The binder, an antibody Fv, covers a patch of loops, helices and strands on a bacterial DUF4406 domain-containing protein, where acidic side chains lie beside hydrophobic ones. Every statement about binding rests on a prediction, and the structures too are computed rather than measured.

Target: MKVYLAGPMTGYVGHNFPAFNYAAKVLRDRGFEVINPAELVEDPTKPWEYYMRRDIPLLCECEAIALLPGWTESRGADLEDSIANALGMPEIIVSDYVAPIDQHNIHGKKEPING

Starting design: VH: EVQLVESGGGLVQPGGSLRLSCAASGFTISDYSIHWVRQAPGKGLEWVASIRTSWGRTYYADSVKGRFTISADTSKNTAYLQMNSLRAEDTAVYYCARVDVVDVIPFMGYWGQGTLVTVSS VL: DIQMTQSPSSLSASVGDRVTITCRASQSIYDLLAWYQQKPGKAPKLLIYSASTLQSGVPSRFSGSRSGTDFTLTISSLQPEDFATYYCQQSEKRPPTFGQGTKVEIK

Predicted starting complex, target first:
Amino acid sequence: MKVYLAGPMTGYVGHNFPAFNYAAKVLRDRGFEVINPAELVEDPTKPWEYYMRRDIPLLCECEAIALLPGWTESRGADLEDSIANALGMPEIIVSDYVAPIDQHNIHGKKEPING
Amino acid sequence: EVQLVESGGGLVQPGGSLRLSCAASGFTISDYSIHWVRQAPGKGLEWVASIRTSWGRTYYADSVKGRFTISADTSKNTAYLQMNSLRAEDTAVYYCARVDVVDVIPFMGYWGQGTLVTVSS
Amino acid sequence: DIQMTQSPSSLSASVGDRVTITCRASQSIYDLLAWYQQKPGKAPKLLIYSASTLQSGVPSRFSGSRSGTDFTLTISSLQPEDFATYYCQQSEKRPPTFGQGTKVEIK
């Protein structure tokens, strides 16, 4: 099964890439073919629209969307999930595939916000 | 201080319409998701609708789809719930809530005091 | 939709008792669970987010834990002001869903 990995990046330590990359490894070990957007970022200074234009076609090639914790409050993941739902793609919850002892690896850490 | 104040509740006949307001103060609603949650008399909490005001995407419970519309006016720092084709089972106290996020975990951190909607002949 | 099954639906207890309320998710929700307290005639109030993290200002007698899809709210020594109804709520998937509530009454 080919799956697209979605979740929050903006405002998290390391753009939350460690959580994405860990989730991709876990899903691949379970036999999924995974499109991981974090592996495809070559220039993090590119705007949101640049990555969405690259990633939406990749999402459309997948059979399901795999959701990291916090996706409901991520602009990109929210849009990707809405597209997946409109295309009839099932949702996969990444935490289902991660043993309880290891689930801290998908827990994103938000960068400090000045008040 | 963060506050949410609901208004617009009242008595309405089945098939009628009502618009609820959720006036926010102490924060900018465009920075948050705003949810409506209702509670029928003597019953539990039921999620109704949500909006992320900065990009305008809305979601609805199946029980209200096509009848209710959530919206926001960022210039007034206020969210709204337009309720059409009201039914007796819509009778409830309606709360608005702000979703806060800590380390990817969302939760309803602040709630208003609610406004009562009664749908009765 | 993710179903949240809360138990018991009500309980009676005395001041000083240890009270335990459970909530089970129909599928994995990781730590994306919150607990709310609601007193009669009042809005719900956040007690715990992320399954086990106390909100600022919540007394330390409240605690939350997770074992798989089972979540527990514990009040270590019940106080008169803890007479209320308690709800769990998941935020892993849309729509967010609540447990049916647990009413804690004074014996």

Numbering is sequential along each chain, with no antibody scheme. Binder residues are marked VH or VL, and unmarked residues belong to the target. At the start, CDR-H2 forms salt bridges to Glu73 and Asp78, CDR-H3 reaches from Glu73 to the loop around His107, and the VL loops cover Pro69, Trp71 and Ile93. Each mutant is built on and compared with the baseline, the best design so far.

The first mutant combines VH V101T, VH D103G and VL E92R, and the binder ends up with far worse predicted binding. In the baseline, VH Val101 rests against Glu73, VH Asp103 hydrogen-bonds to His107 and Lys110, and VL Glu92 contacts Trp71 and Ile93. The mutant cannot be placed reliably on the target, and no single replacement can be blamed.

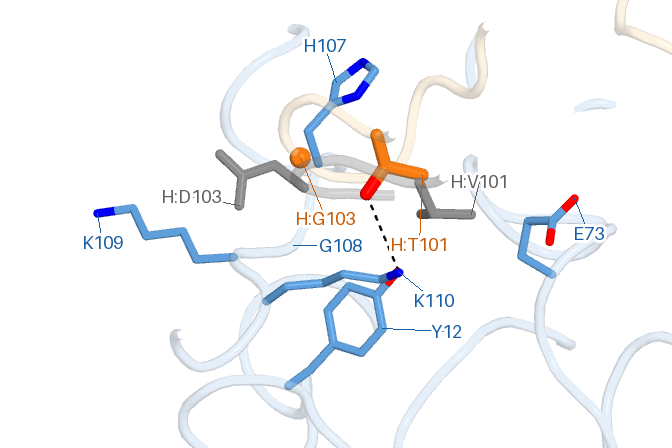
VH D103G and V101T near Glu73, His107 and Lys109, with old side chains gray, new ones orange and target residues blue. Only one of the repeated predictions is pictured each time, with dashes for its possible hydrogen bonds; the text follows the consensus of the predictions, so the two can differ.

For binding to the target, VL E92L is predicted to be very harmful. The CDR-L3 glutamate lies against Ile93 and bonds to Trp71 through its backbone. Leucine could in principle do both, yet no dependable bound arrangement emerges, so the contacts leave the loss unexplained.

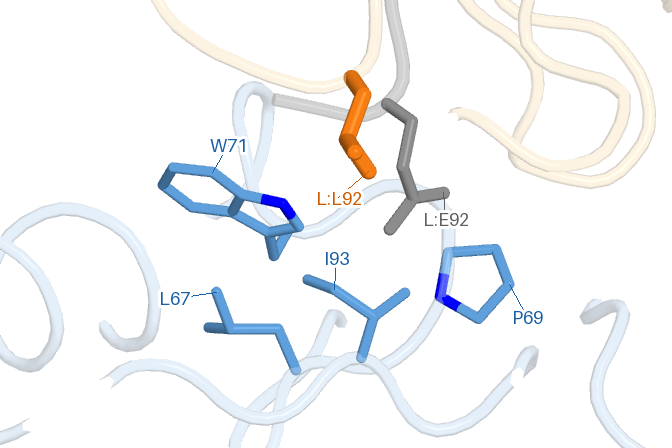
VL E92L beside Leu67, Pro69, Trp71 and Ile93.

Relative to the baseline, VL S91T is expected to bind better. This CDR-L3 residue only grazes Thr72, with or without the added methyl. Elsewhere, the VH Asp103 backbone switches its hydrogen bond from His107 to Tyr12, VL Lys93 settles against Glu91, and VH Val99 leaves Glu73. The benefit may be indirect, with the branched side chain adjusting loop shape. The replacement is carried forward.

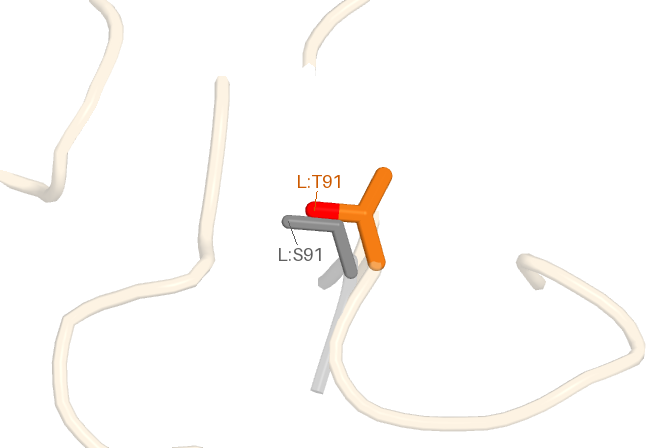
VL S91T, with no target residue close enough to draw.

The VH Y59F mutant is modelled to engage the target much less strongly than the baseline. Removing the hydroxyl from this CDR-H2 tyrosine removes its hydrogen bond to Asp78, and the remaining ring hardly reaches that residue. The carboxylate appears to need a donor here.

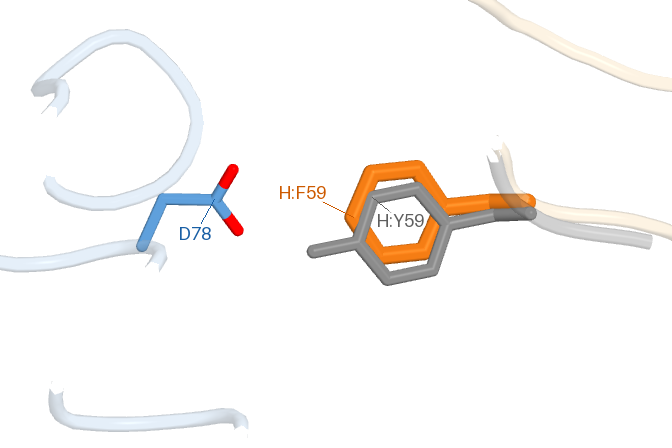
VH Y59F beside Asp78.

As for VH D103G, VH V104A and VL E92R together, predicted binding ends up far worse. The VH replacements remove a carboxylate paired with Lys109 and shorten a valine lying against Tyr12, Pro69, His107 and Gly108, while the VL replacement reverses a charge. No reliable complex results, and the effects cannot be separated.

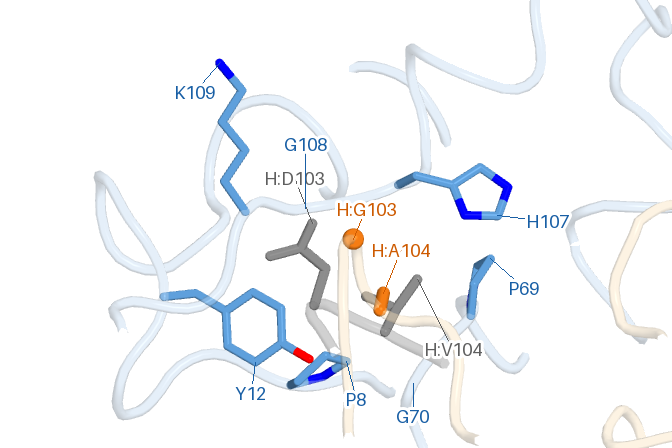
VH V104A and D103G near Tyr12, Pro69, His107 and Lys109.

VH I105Y is computed to be very harmful to binding. In CDR-H3, tyrosine trades the isoleucine's packing against His107 for a hydrogen bond. VH Val104 gains Gly70 but leaves Tyr12, and the bonds from VL Ser28 to Ser95 and VL Arg66 to Gln103 disappear. In this setting, the larger ring may displace other contacts.

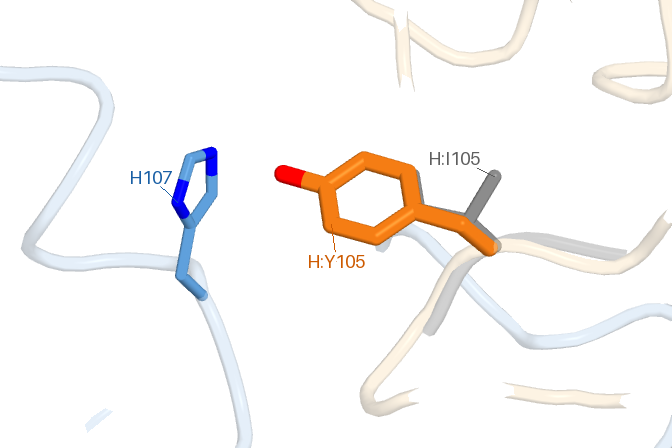
VH I105Y beside His107.

Compared with the baseline, VL E92S is expected to bind far worse. The glutamate now bonds to Trp71 through both side chain and backbone, besides touching Ile93. Serine may be too short to span this site, but the mutant's placement is too uncertain to confirm that.

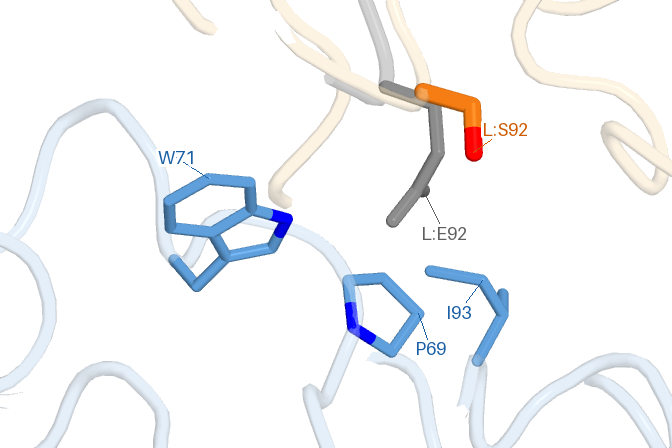
VL E92S near Pro69, Trp71 and Ile93.

The mutant carrying VH W55F, VL S28G and VL Y30Q is predicted to engage the target much less strongly. VH Phe55 still lies along Ser74 and Arg75 but lacks the indole donor for Asp78. In CDR-L1, glycine gives up the bond to Ser95, and glutamine keeps Pro69 and Ser95 while losing Gln103 and His107. Each replacement costs a hydrogen bond, so any could contribute.

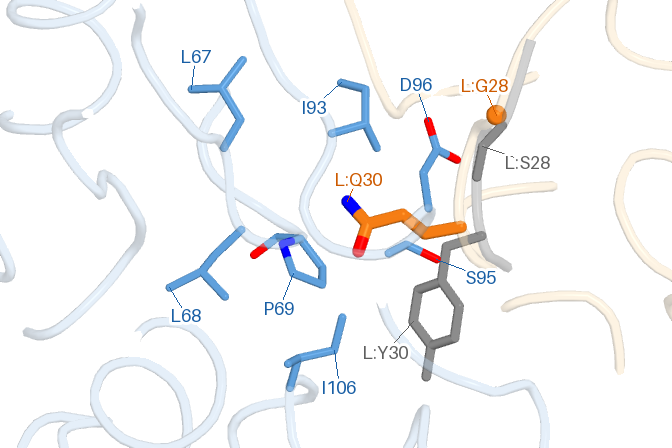
VL Y30Q and S28G near Pro69, Ile93, Ser95 and Asp96.

With VL Y30S, the binder ends up with worse computed binding. The tyrosine spans Pro69, Ser95, Gln103 and His107 and hydrogen-bonds to the histidine, whereas serine offers only a bond to Gln103. VH Asp103 also loses contacts. New packing by VL Asp31 against His107 may partly compensate.

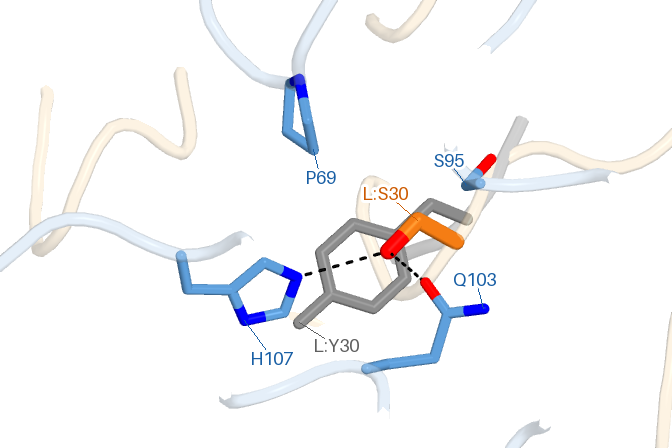
VL Y30S among Pro69, Ser95, Gln103 and His107.

For modelled binding, VH S33T is very harmful. This CDR-H1 residue hydrogen-bonds to Glu73 as either serine or threonine. Nearby, VH Trp55 loses its bond to Asp78, and VH Arg57 exchanges Leu79 for Ser82. The extra methyl may disturb CDR-H2, although the mixed gains and losses do not explain so large a penalty.

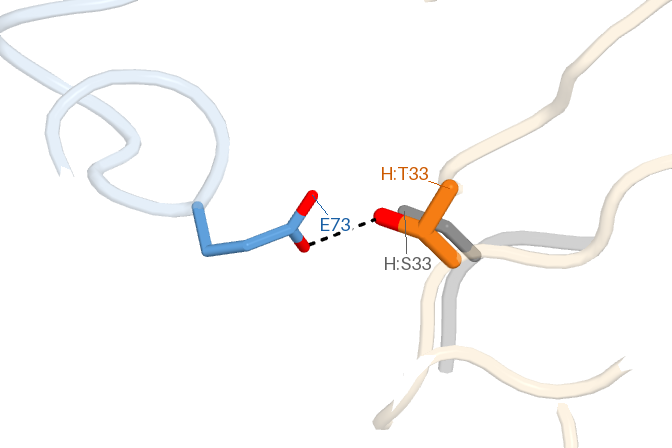
VH S33T beside Glu73.

Relative to the baseline, VL Y30L is predicted to bind far worse. Leucine preserves packing with Pro69, Ser95 and Gln103 but loses His107, and VL Ser28 no longer bonds to Ser95. Hydrophobic bulk alone seems insufficient here. Why leucine costs more than serine is unclear from the contacts.

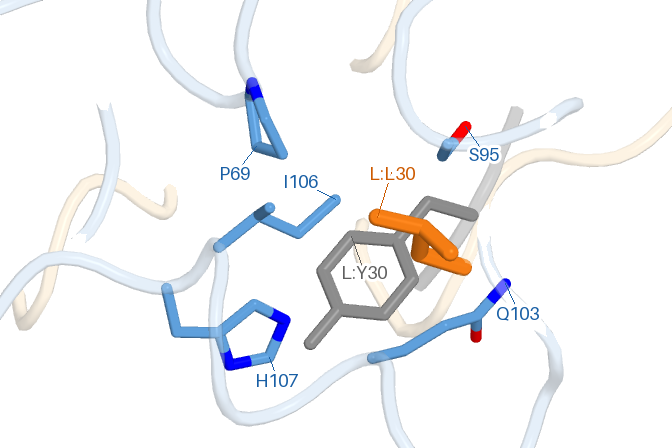
VL Y30L near Pro69, Ser95, Gln103 and His107.

The VH Y59M mutant is computed to engage the target much less strongly. Methionine finds no lasting contact, leaving Asp78 without the tyrosine's hydrogen bond. Together with the phenylalanine result, this suggests that a nonpolar side chain, rigid or flexible, cannot stand in for the phenol.

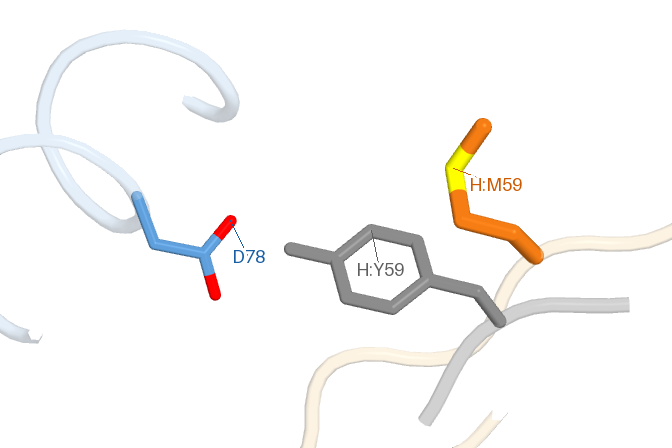
VH Y59M beside Asp78.

As for VL K93Y, expected binding ends up far worse. The new CDR-L3 ring stays against Ile93 but forfeits the lysine's packing and salt bridge with Glu91, and VL Ser28 loses its bond to Ser95. A positive charge probably suits this acidic part of the strand.

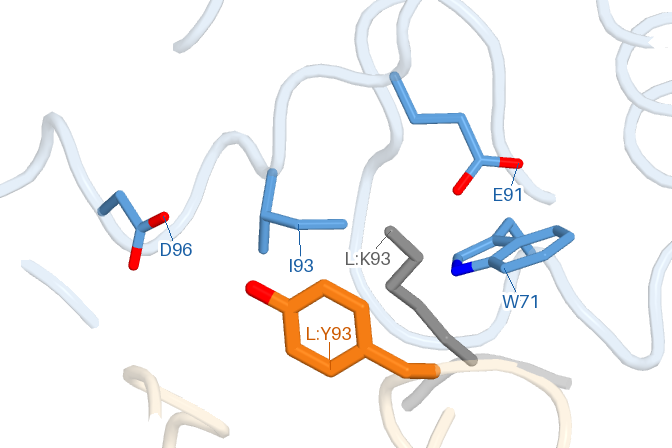
VL K93Y near Trp71, Glu91, Ile93 and Asp96.

The combination of VH V104I, VL L32Y and VL E92Y is predicted to be very harmful to binding. All three enlarge side chains around Pro69, Gly70 and Trp71, where VH Val104 is already closely engaged and VL Leu32 only skims the surface. Crowding is possible, but without a trustworthy complex the cause remains open.

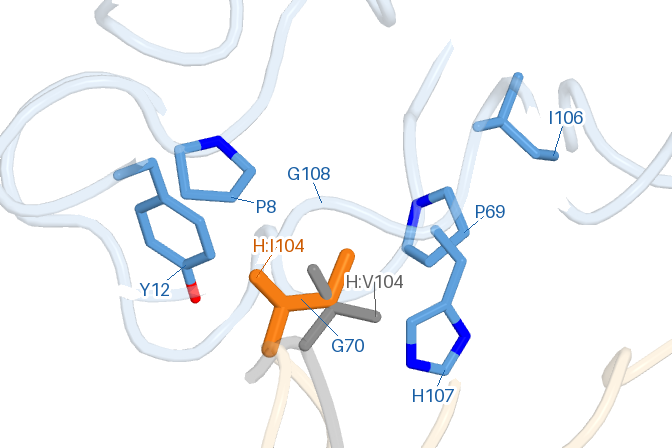
VH V104I laid onto the earlier design's pose, near Tyr12, Pro69, Gly70 and His107.

Against the baseline, VH P106V is expected to bind better. Valine rests against Glu73 as proline does, while VH Val99 regains Glu73 and VH Asp103 adds packing and a hydrogen bond to His107. Releasing the proline's backbone constraint may let CDR-H3 fit more closely. The replacement joins VL S91T in the baseline.

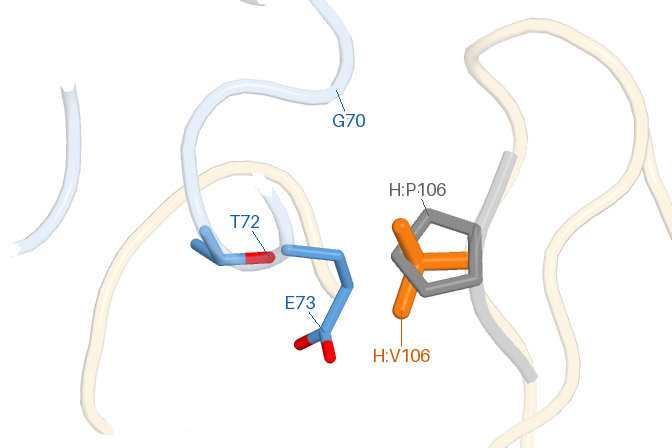
VH P106V near Gly70, Thr72 and Glu73.

The mutant carrying VH I105Y, VL Y30D and VL E92W is modelled to engage the target more strongly than the baseline. VL Trp92 keeps the backbone bond to Trp71 and spreads over Leu67, Leu68, Pro69, Trp71 and Ile93, a hydrophobic patch that plausibly suits an indole. VL Asp30 and VH Tyr105 both touch and hydrogen-bond to His107. Some CDR-H2 contacts with Asp78 and Leu79 are lost. Since VH I105Y alone is unfavorable on the earlier baseline, its effect seems to depend on context. All three are kept, and none can be credited separately.

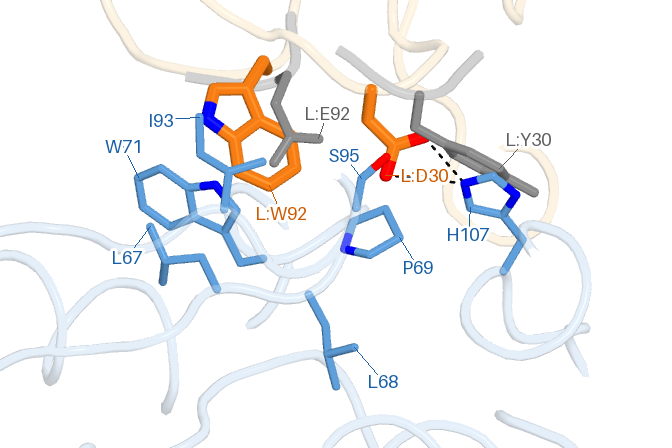
VL E92W and Y30D near Leu67, Leu68, Pro69, Trp71, Ile93 and His107.

The best design overall carries VH I105Y and P106V with VL Y30D, S91T and E92W. It is predicted to bind far better than the starting design, and its interface is modelled with confidence.

Final design: VH: EVQLVESGGGLVQPGGSLRLSCAASGFTISDYSIHWVRQAPGKGLEWVASIRTSWGRTYYADSVKGRFTISADTSKNTAYLQMNSLRAEDTAVYYCARVDVVDVYVFMGYWGQGTLVTVSS VL: DIQMTQSPSSLSASVGDRVTITCRASQSIDDLLAWYQQKPGKAPKLLIYSASTLQSGVPSRFSGSRSGTDFTLTISSLQPEDFATYYCQQTWKRPPTFGQGTKVEIK

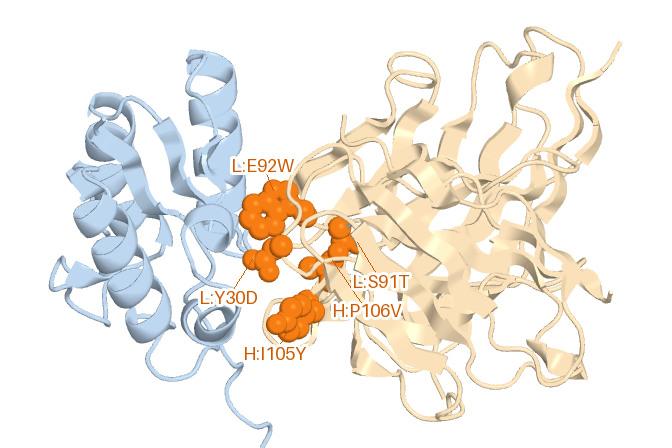
The whole final complex, with the target pale blue, the binder pale orange and side chains that differ from the start as orange spheres.

The predictions favor positive charges and hydrogen-bond donors facing the target's acids: VH Arg52 at Glu73, VL Lys93 at Glu91, and VH Arg57, VH Tyr59 and VL Arg94 at Asp78. VH Trp55 adds aromatic packing alongside. In CDR-H3, the favored design retains VH Asp103 opposite Lys109 and VH Val104 against Tyr12 and Pro69. Valine is preferred to proline at VH 106, and threonine to serine at VL 91, probably for loop shape. At VL 30, the favored side chains both cover Pro69 and hydrogen-bond to His107. Tryptophan at VL 92 covers the hydrophobic patch, although it is supported only together with VL Asp30 and VH Tyr105. The predictions disfavor removing the VH 59 hydroxyl or the VL 93 charge, placing leucine or serine at VL 30 or VL 92, and even adding a methyl to VH Ser33.